# Side-chain changes in a nanobody against the iron donor protein CyaY

The target is the iron donor protein CyaY from Myxococcia: MEEKVYRQLVDQAFARIDAAFEDADPDLAESALSQGTLTVTFNNRLRLIISPQTPVRQIWVAFRDRAWHLDHQADTGSWVDDRGQGVELYRLVEQLAHEQAGLQIRV

The starting nanobody, numbered sequentially like the target rather than by an antibody scheme: DVQLVESGGGVVQPGGSLRLSCVASGYTFTFNLMGWYRQAPGKEREKVAHISRRLKTEYADSAKGRFTISRDESKNTVYLQMNSLRPEDTAAYYCRAYARSIRRDYWGQGTLVTVSS

The two are predicted to dock like this:
């Protein structure tokens, strides 16, 4: 994948996730994009950190003691864990927002 | 300078109705979320209702079926229609507005609602 295409796909993914929090109560969860990293802070003070990894053309996600390395799936437009466990970026964000803050958002 | 001004509070009998208004001024950004909170004497402030810029609403259980939040962007105003009022609805009612672009909450000074015979 060309770097320009990768950056466009990452920008689209991050904008999509950020927009999903646009209508959310900031007391429950708030997203912020800073220096290319997207951070979601939940009301329990836990942080979901979503960052680009340009050399490997991935999105990396960290939450507590867990991390996922996600590959773009061109046929679906999704980002899926490279270990084959079926973890998908947008569903993971929805799940964590619900589990940590009780939010029901659609990404 | 941002200012939220509530109006429409007063004294009503149980079963009565009131419509609260909150007019926002002094801003150049969009409020992503507006809402109403209330605080009775000696109690914590609690959410009553929220409405998003896209008109998605959320209500506290105590307000469902009796209260309706609405928003008029052309007048920079959020409303709370309160029907079937009960003595336990007696509280100061506060308008909240959240501007996500600057991560800032704004609050009005409140309007008093008293429900008593």
């Amino acid at each position: 994948m060309e770097e320009k295409v990768y950056r466009q796909l990452v920008d689209q993914a991050f904008a999509r996730i950020d927009a999903a929090f646009e209508d959310a109560d900031p007391d429950l969860a708030e997203s912020a994009l800073s220096q290319g990293t997207l951070t979601v802070t939940f009301n329990n003070r836990l942080r979901l950190i979503i960052s680009p990894q340009t050399p490997v053309r991935q999105i990396w996600v960290a939450f507590r003691d867990r991390a996922w390395h996600l590959d773009h799936q061109a046929d679906t437009g999704s980002w899926v864990d490279d270990r084959g466990q079926g973890v998908e970026l947008y569903r993971l964000v929805e799940q964590l927002a619900h589990e940590q803050a009780g939010l029901q958002i659609r990404v | 300078d941002v200012q939220l001004v509530e109006s429409g509070g007063g004294v009503v009998q149980p079963g009565g109705s009131l419509r609260l208004s909150c007019v926002a001024s002094g801003y150049t950004f969009t409020f992503n979320l507006m809402g109403w909170y209330r605080q009775a004497p000696g109690k914590e402030r609690e959410k009553v209702a929220h409405i998003s810029r896209r008109l998605k609403t959320e209500y506290a259980d105590s307000a469902k079926g009796r209260f309706t939040i609405s928003r008029d962007e052309s007048k920079n105003t959020v409303y709370l229609q309160m029907n079937s009022l009960r003595p336990e609805d007696t509280a100061a009612y506060y308008c909240r507005a959240y501007a996500r672009s600057i991560r800032r909450d704004y609050w009005g000074q409140g309007t008093l609602v008293t429900v008593s015979s």

All structures and outcomes here come from computation, and none has been measured experimentally.

## L33G

The L33G mutant is predicted to bind worse than the starting design. L33, in the binder's CDR1, rests against D25 in a loop of the target, and with glycine there the complex cannot be modelled reliably. Glycine leaves no side chain to cover D25 and makes the backbone more flexible, either of which could explain the loss. The starting design remains the running best.

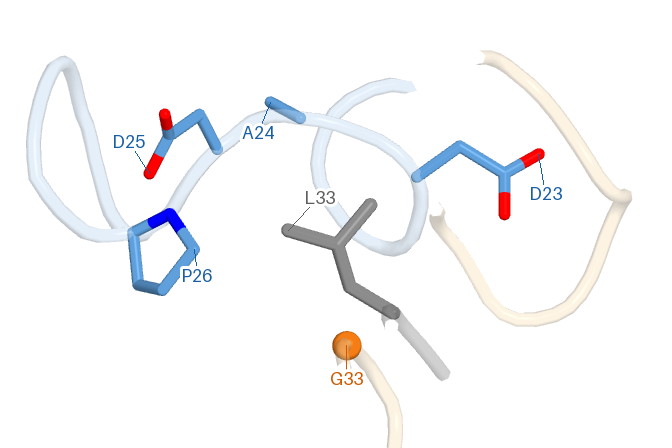
L33G near target residues D23 to P26, with the old side chain in gray, the new one in orange and the target's residues in blue. Here and below, any dashes link polar atoms that lie close in one sampled model; the description keeps to bonds found in a majority of the models.

## R54H/A99V/R100H

This mutant comes out ahead in the prediction and becomes the running best. In CDR2, R54 forms a salt bridge with target E22, whereas H54 hydrogen-bonds to target D23. In CDR3, R100 pairs with D18 on the target's helix and hydrogen-bonds to target S31. H100 gives up S31 but hydrogen-bonds to the side chain and backbone of D18, lying against both D18 and E22. Binder position 99 has no lasting contact as alanine or valine.

Other binder residues adjust. N32 gains hydrogen bonds to target D23 and the E22 backbone, while S52 eases away from D23 and R103 loses its salt bridge to target E30. Compact histidines may let the loops settle more closely around these carboxylates, but no single change can be credited.

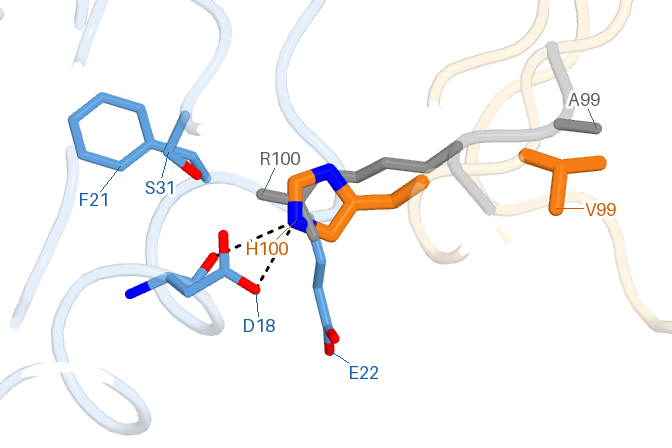
R100H and A99V, shown with target D18, F21, E22 and S31.

## N32R/L33D

The calculation strongly disfavors N32R/L33D, and the running best stands. No dependable binding mode emerges. In the running best, the amide of binder N32 hydrogen-bonds to target D23 and the E22 backbone, at a distance that may not suit a long arginine. Aspartate at binder position 33 would also put a negative charge beside target D25. Either change could be responsible.

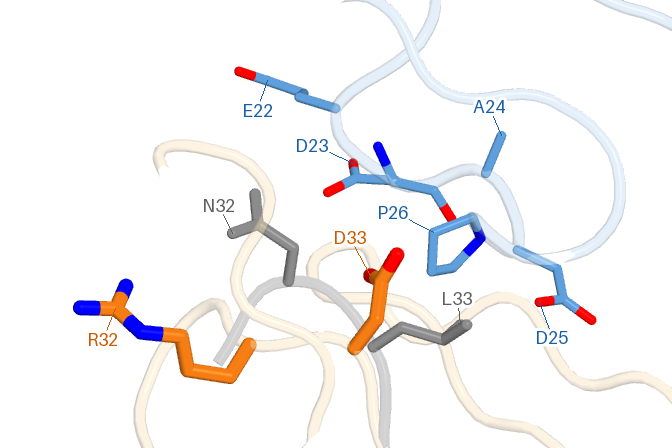
N32R/L33D laid onto the earlier pose, beside target residues E22 to P26.

## N32Y/Y98E/R103K

These changes are expected to hurt greatly and are not kept. In the binder's CDR3, Y98 lies against target P26 and hydrogen-bonds to target E30, while R103 pairs with target D18 and reaches the S31 backbone. The mutant's position on the target is uncertain, so explanations are tentative. Glutamate would replace a ring with a charge that repels E30, lysine offers fewer hydrogen-bonding options than arginine, and tyrosine may crowd the space N32 occupies.

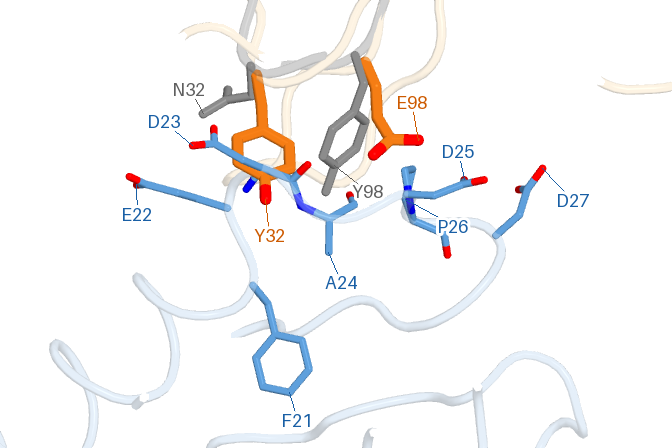
N32Y and Y98E overlaid on the earlier pose, with target residues F21 to D27.

## L33W

Tryptophan at binder position 33 comes out far behind in the prediction, so leucine stays. The contact of L33 with target D25 gives way to a complex that cannot be placed with confidence. Since glycine is also disfavored, this site appears to need a side chain of moderate size, with the indole probably too bulky.

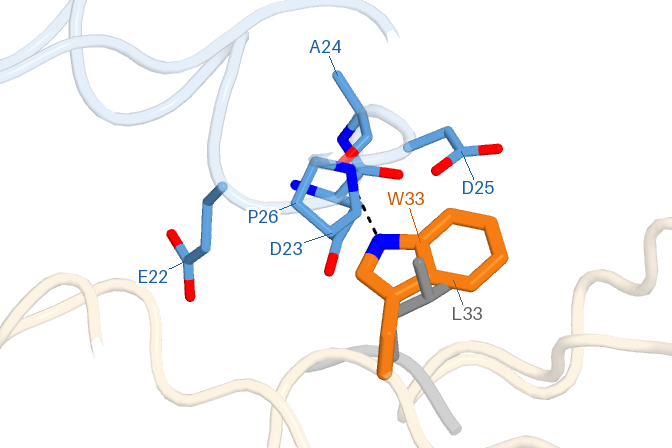
L33W next to target residues E22 to P26.

## R96G

R96G is predicted to be highly deleterious and is discarded. R96, at the base of the binder's CDR3, forms salt bridges with target D25 and D27 and touches P26 between them. The glycine mutant has no convincing docked structure. A long side chain ending in a broad positive group suits neighboring carboxylates, and glycine supplies neither reach nor charge.

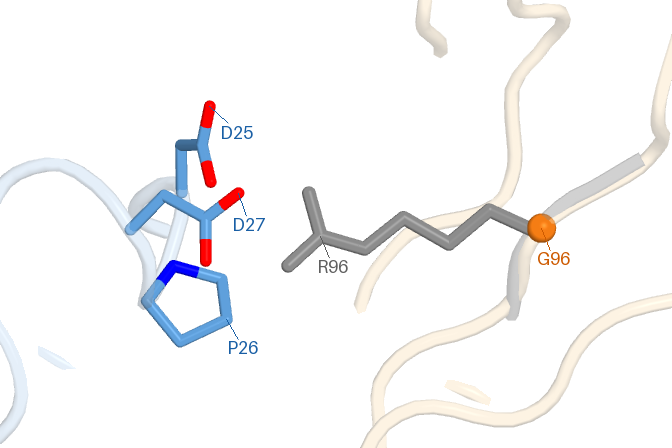
R96G placed on the earlier pose, facing target D25, P26 and D27.

## N32T/S52D/H100L

This combination is predicted to bind much worse, leaving the running best in place. The model finds no trustworthy arrangement for it. Threonine lacks the amide that binder N32 offers to target E22 and D23, and leucine cannot reproduce the hydrogen bonding of binder H100 to target D18. S52 in CDR2 only grazes target D23, but an aspartate there would bring like charges together. The individual costs cannot be separated.

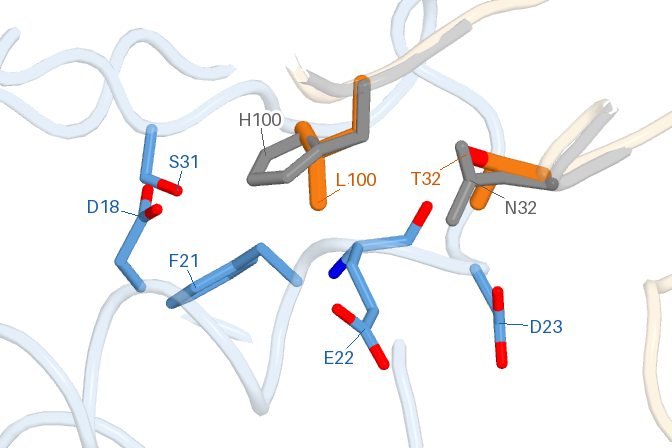
H100L and N32T superimposed on the earlier pose, with target D18, F21, E22, D23 and S31.

## N32H/H54R/R103N

The mutant falls behind in the prediction and is not carried forward. The nanobody adopts a different pose, in which its H32 leaves target E22 and D23 to lie against A19. Binder R54 trades the histidine's bond to target D23 for hydrogen bonds to the E22 and A24 backbone and contact with P26. Binder N103 merely brushes target R16, losing the arginine's hold on D18, E30 and S31. The new contacts apparently do not make up for those abandoned.

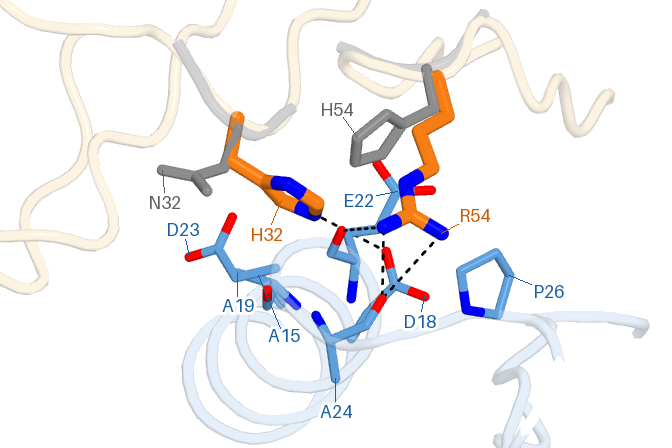
N32H and H54R, with the old binder laid onto the new pose near target A19, E22, D23, A24 and P26.

## R96N

The calculation disfavors R96N by a wide margin, and arginine is retained. Where binder R96 bridges target D25 and D27, asparagine yields no well-defined complex. Its amide can donate hydrogen bonds, but it is short and neutral, which suggests that polarity alone is insufficient here.

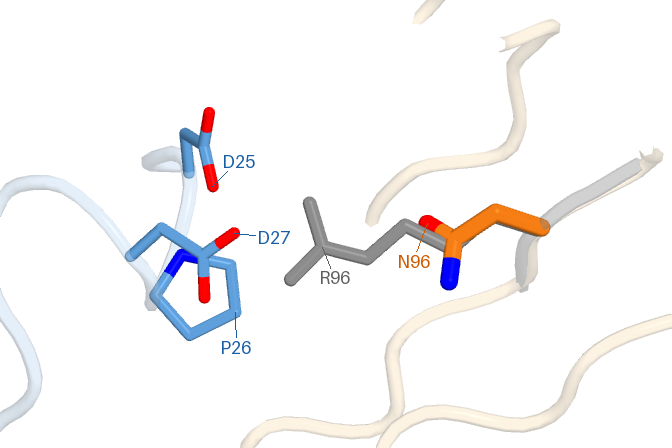
R96N mapped onto the earlier pose beside target D25, P26 and D27.

## H100M

H100M is expected to hurt considerably, so the running best is unchanged. Binder H100 both covers target D18 and E22 and hydrogen-bonds to D18, and with methionine the docking becomes unreliable. Methionine offers comparable bulk but no side-chain donor. Histidine and the original arginine both have one, so hydrogen bonding to D18 is probably what this position needs.

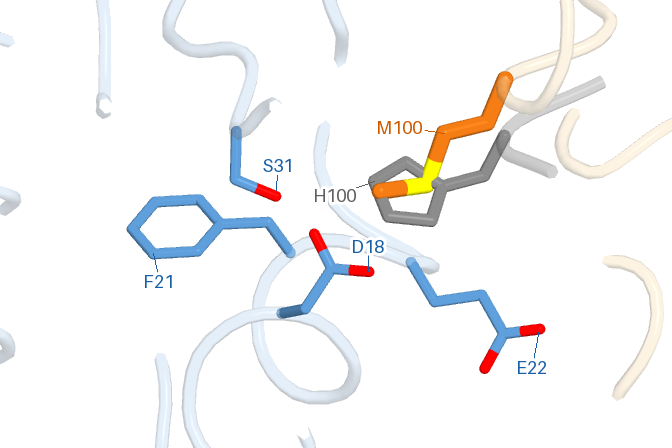
H100M alongside target D18, F21, E22 and S31.

## N32S/S52N/Y98L

These changes are predicted to weaken binding sharply and are dropped. No clear pose is available to show why. Serine may be too short to make the bonds of binder N32 to target E22 and D23, and asparagine adds bulk at binder position 52, near D23. Leucine at binder position 98 might still cover target P26, but it has no hydroxyl for E30.

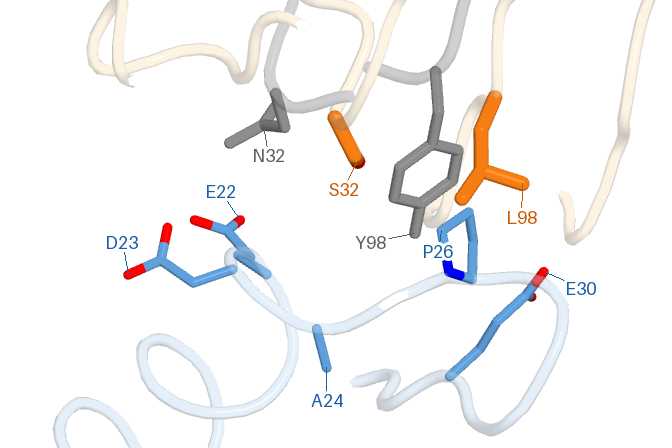
Y98L and N32S, shown with target E22, D23, A24, P26 and E30.

## R103H

R103H is favored by the calculation, and the mutant becomes the running best. Binder R103 forms a salt bridge with target D18, lies against E30 and hydrogen-bonds to the S31 backbone. H103 instead concentrates on the target's strand, hydrogen-bonding to E30 and resting on E30 and A32. Binder H100 loses its bond to the D18 backbone but keeps the one to the side chain.

With only one change, the gain belongs to this histidine. A compact ring that both packs and hydrogen-bonds seems to fit the strand better than a flexible arginine, even at the price of a salt bridge.

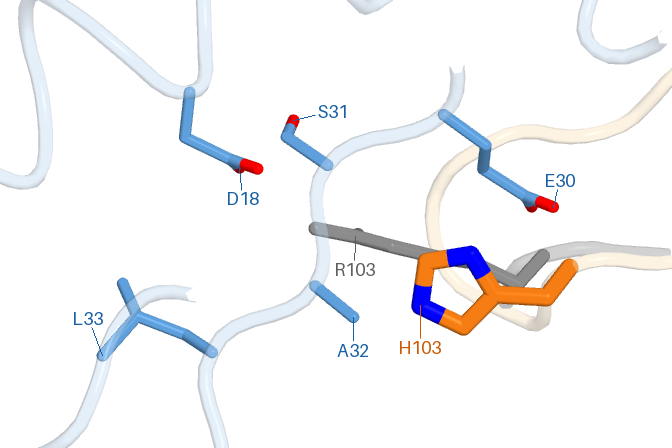
R103H with target D18, E30, S31, A32 and L33.

## L33I/H100R/H103R

This mutant ends up far behind in the prediction and is set aside. The restored binder arginines recover their starting contacts, including salt bridges from R100 to target D18 and from R103 to target E30. Binder I33, however, sits against target D23 rather than D25. Binder S52, H54 and K56 also gather against D23, while N32 loses its hold on E22 and D23.

Added positive charge therefore does not guarantee a better prediction against this acidic surface. The disturbed CDR1 contacts may account for the loss, though isoleucine's share cannot be separated from that of the arginines.

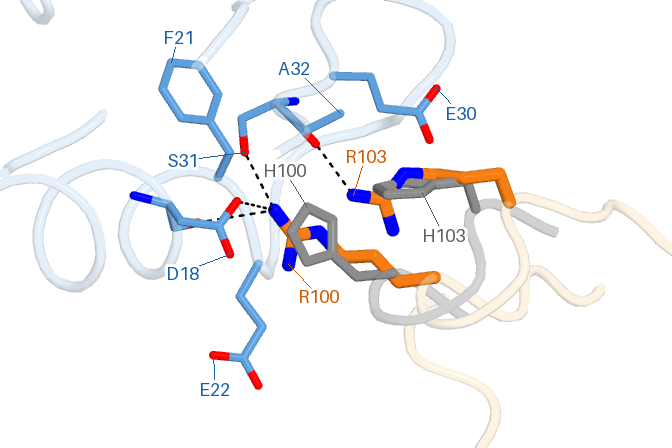
H100R and H103R, shown with target D18, F21, E22, E30, S31 and A32.

## R96Y/Y98F/H103Y

A large deleterious effect is predicted, and none of these changes is kept. The complex is too uncertain to yield contacts. Tyrosine at binder position 96 removes the charge facing target D25 and D27, phenylalanine at 98 removes the hydroxyl bonded to target E30, and tyrosine at 103 may be too long for the site on E30 and A32. Given the other results at position 96, that change alone might suffice.

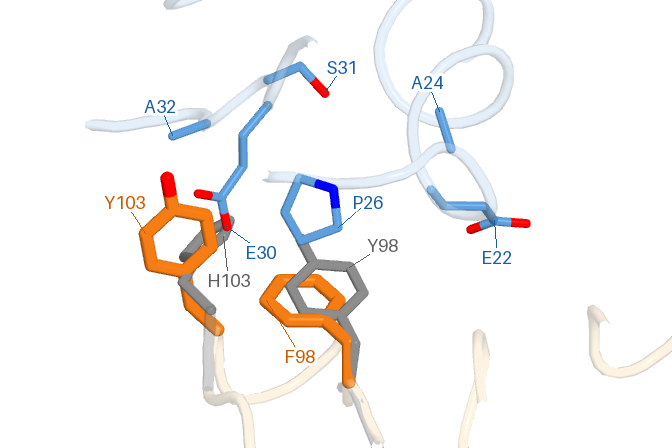
H103Y and Y98F laid over the earlier pose, near target E22, P26, E30, S31 and A32.

## R96Q

The R96Q mutant is predicted to bind far worse, so R96 stays. Glutamine reaches further than asparagine, yet again no credible pose replaces the one with salt bridges to target D25 and D27. A longer neutral donor does not appear to substitute for arginine.

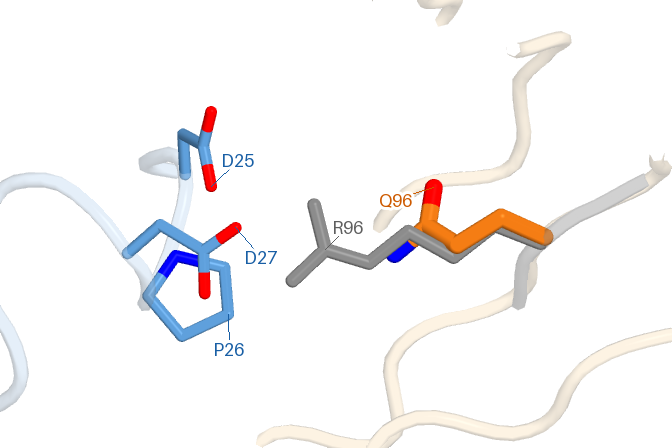
R96Q set onto the earlier pose with target D25, P26 and D27.

## S52T/R96Y

The calculation strongly disfavors this pair, and the running best holds. The binding mode is unresolved. S52T adds only a methyl group to a binder residue that hardly reaches target D23, whereas R96Y forfeits the ionic pairing with target D25 and D27. R96Y is the likelier cause, although it is not tested alone.

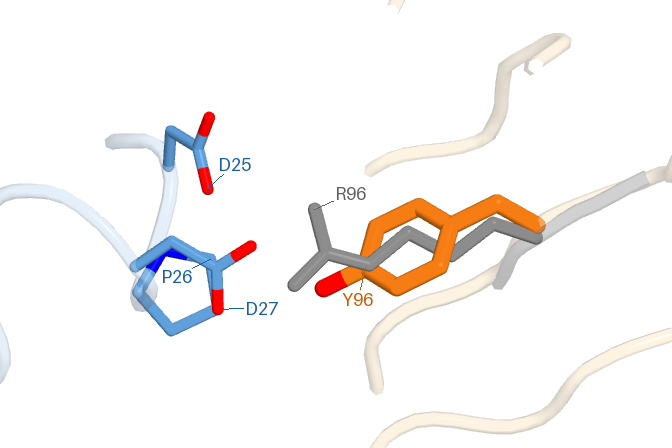
R96Y overlaid on the earlier pose, next to target D25, P26 and D27.

## R104K/D105S

R104K/D105S is predicted to be beneficial and becomes the running best. In the binder's CDR3, D105 lies close to the like charge of target D27, while S105 makes no persistent contact. Binder position 104 has no steady partner as arginine or lysine. Binder R96 no longer leans on target P26 but keeps its salt bridges. Relief of repulsion with D27 is a plausible source of the gain, although the changes are only tested together.

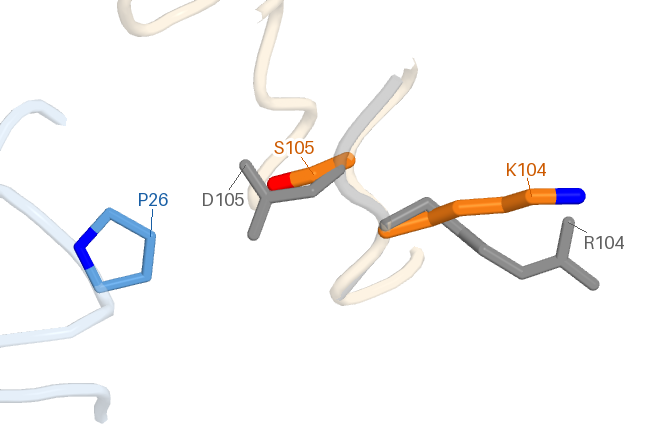
D105S and R104K, shown with target P26.

## R96H

R96H is expected to hurt severely and is not adopted. The arginine's pairing with target D25 and D27 is replaced by no reliable pose. Histidine serves at binder positions 54, 100 and 103, but it is shorter than arginine and mostly uncharged at neutral pH, so it probably cannot span and balance these aspartates.

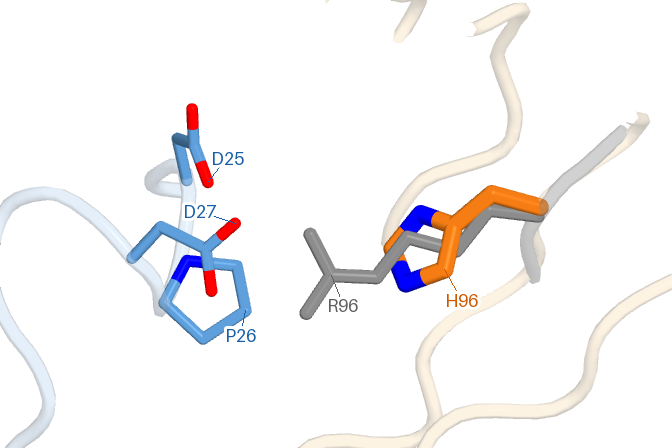
R96H superimposed on the earlier pose beside target D25, P26 and D27.

## The resulting design

The best design overall carries R54H/A99V/R100H/R103H/R104K/D105S. It comes out far ahead of the start in the prediction, and its interface is modelled with confidence.

Its sequence is: DVQLVESGGGVVQPGGSLRLSCVASGYTFTFNLMGWYRQAPGKEREKVAHISRHLKTEYADSAKGRFTISRDESKNTVYLQMNSLRPEDTAAYYCRAYVHSIHKSYWGQGTLVTVSS

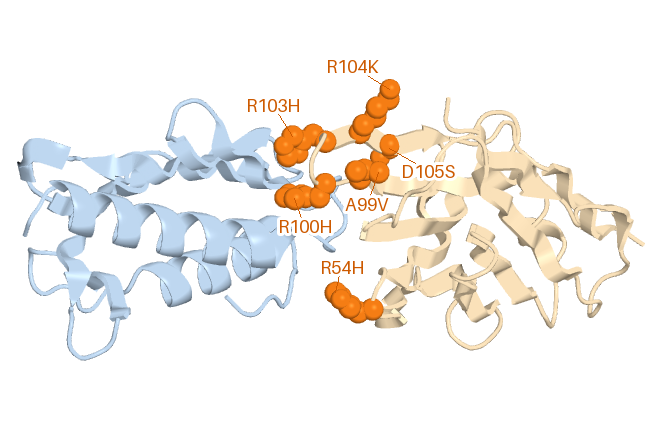
The whole final complex, with the target in pale blue, the binder in pale orange and the side chains that differ from the start as orange spheres.

## What the predictions favor against CyaY

The site is an acidic stretch running from a helix (D18, E22) through a loop (D23 to D27) to a strand (E30, A32). At the loop, the predictions favor arginine at binder position 96 to pair with target D25 and D27, and every replacement tried is strongly disfavored. They also favor the medium-sized binder L33 against D25. Binder K47 and R53 add salt bridges and H50 packs against D25, though these positions are never varied.

Around this charged center, the preferred side chains both hydrogen-bond and fit closely. Binder H100 serves target D18, N32 serves E22 and D23, H54 serves D23, Y98 serves P26 and E30, and H103 serves E30 and A32. The evidence is most direct for H100 and H103, since the others are changed only in combinations.

The predictions argue against removing the charge at binder position 96, using a very small or very bulky residue at 33, or putting a purely hydrophobic one at 100. More tentatively, they discourage acidic residues near the target's carboxylates, as at binder position 105, and the assumption that arginine is the best partner for every acid.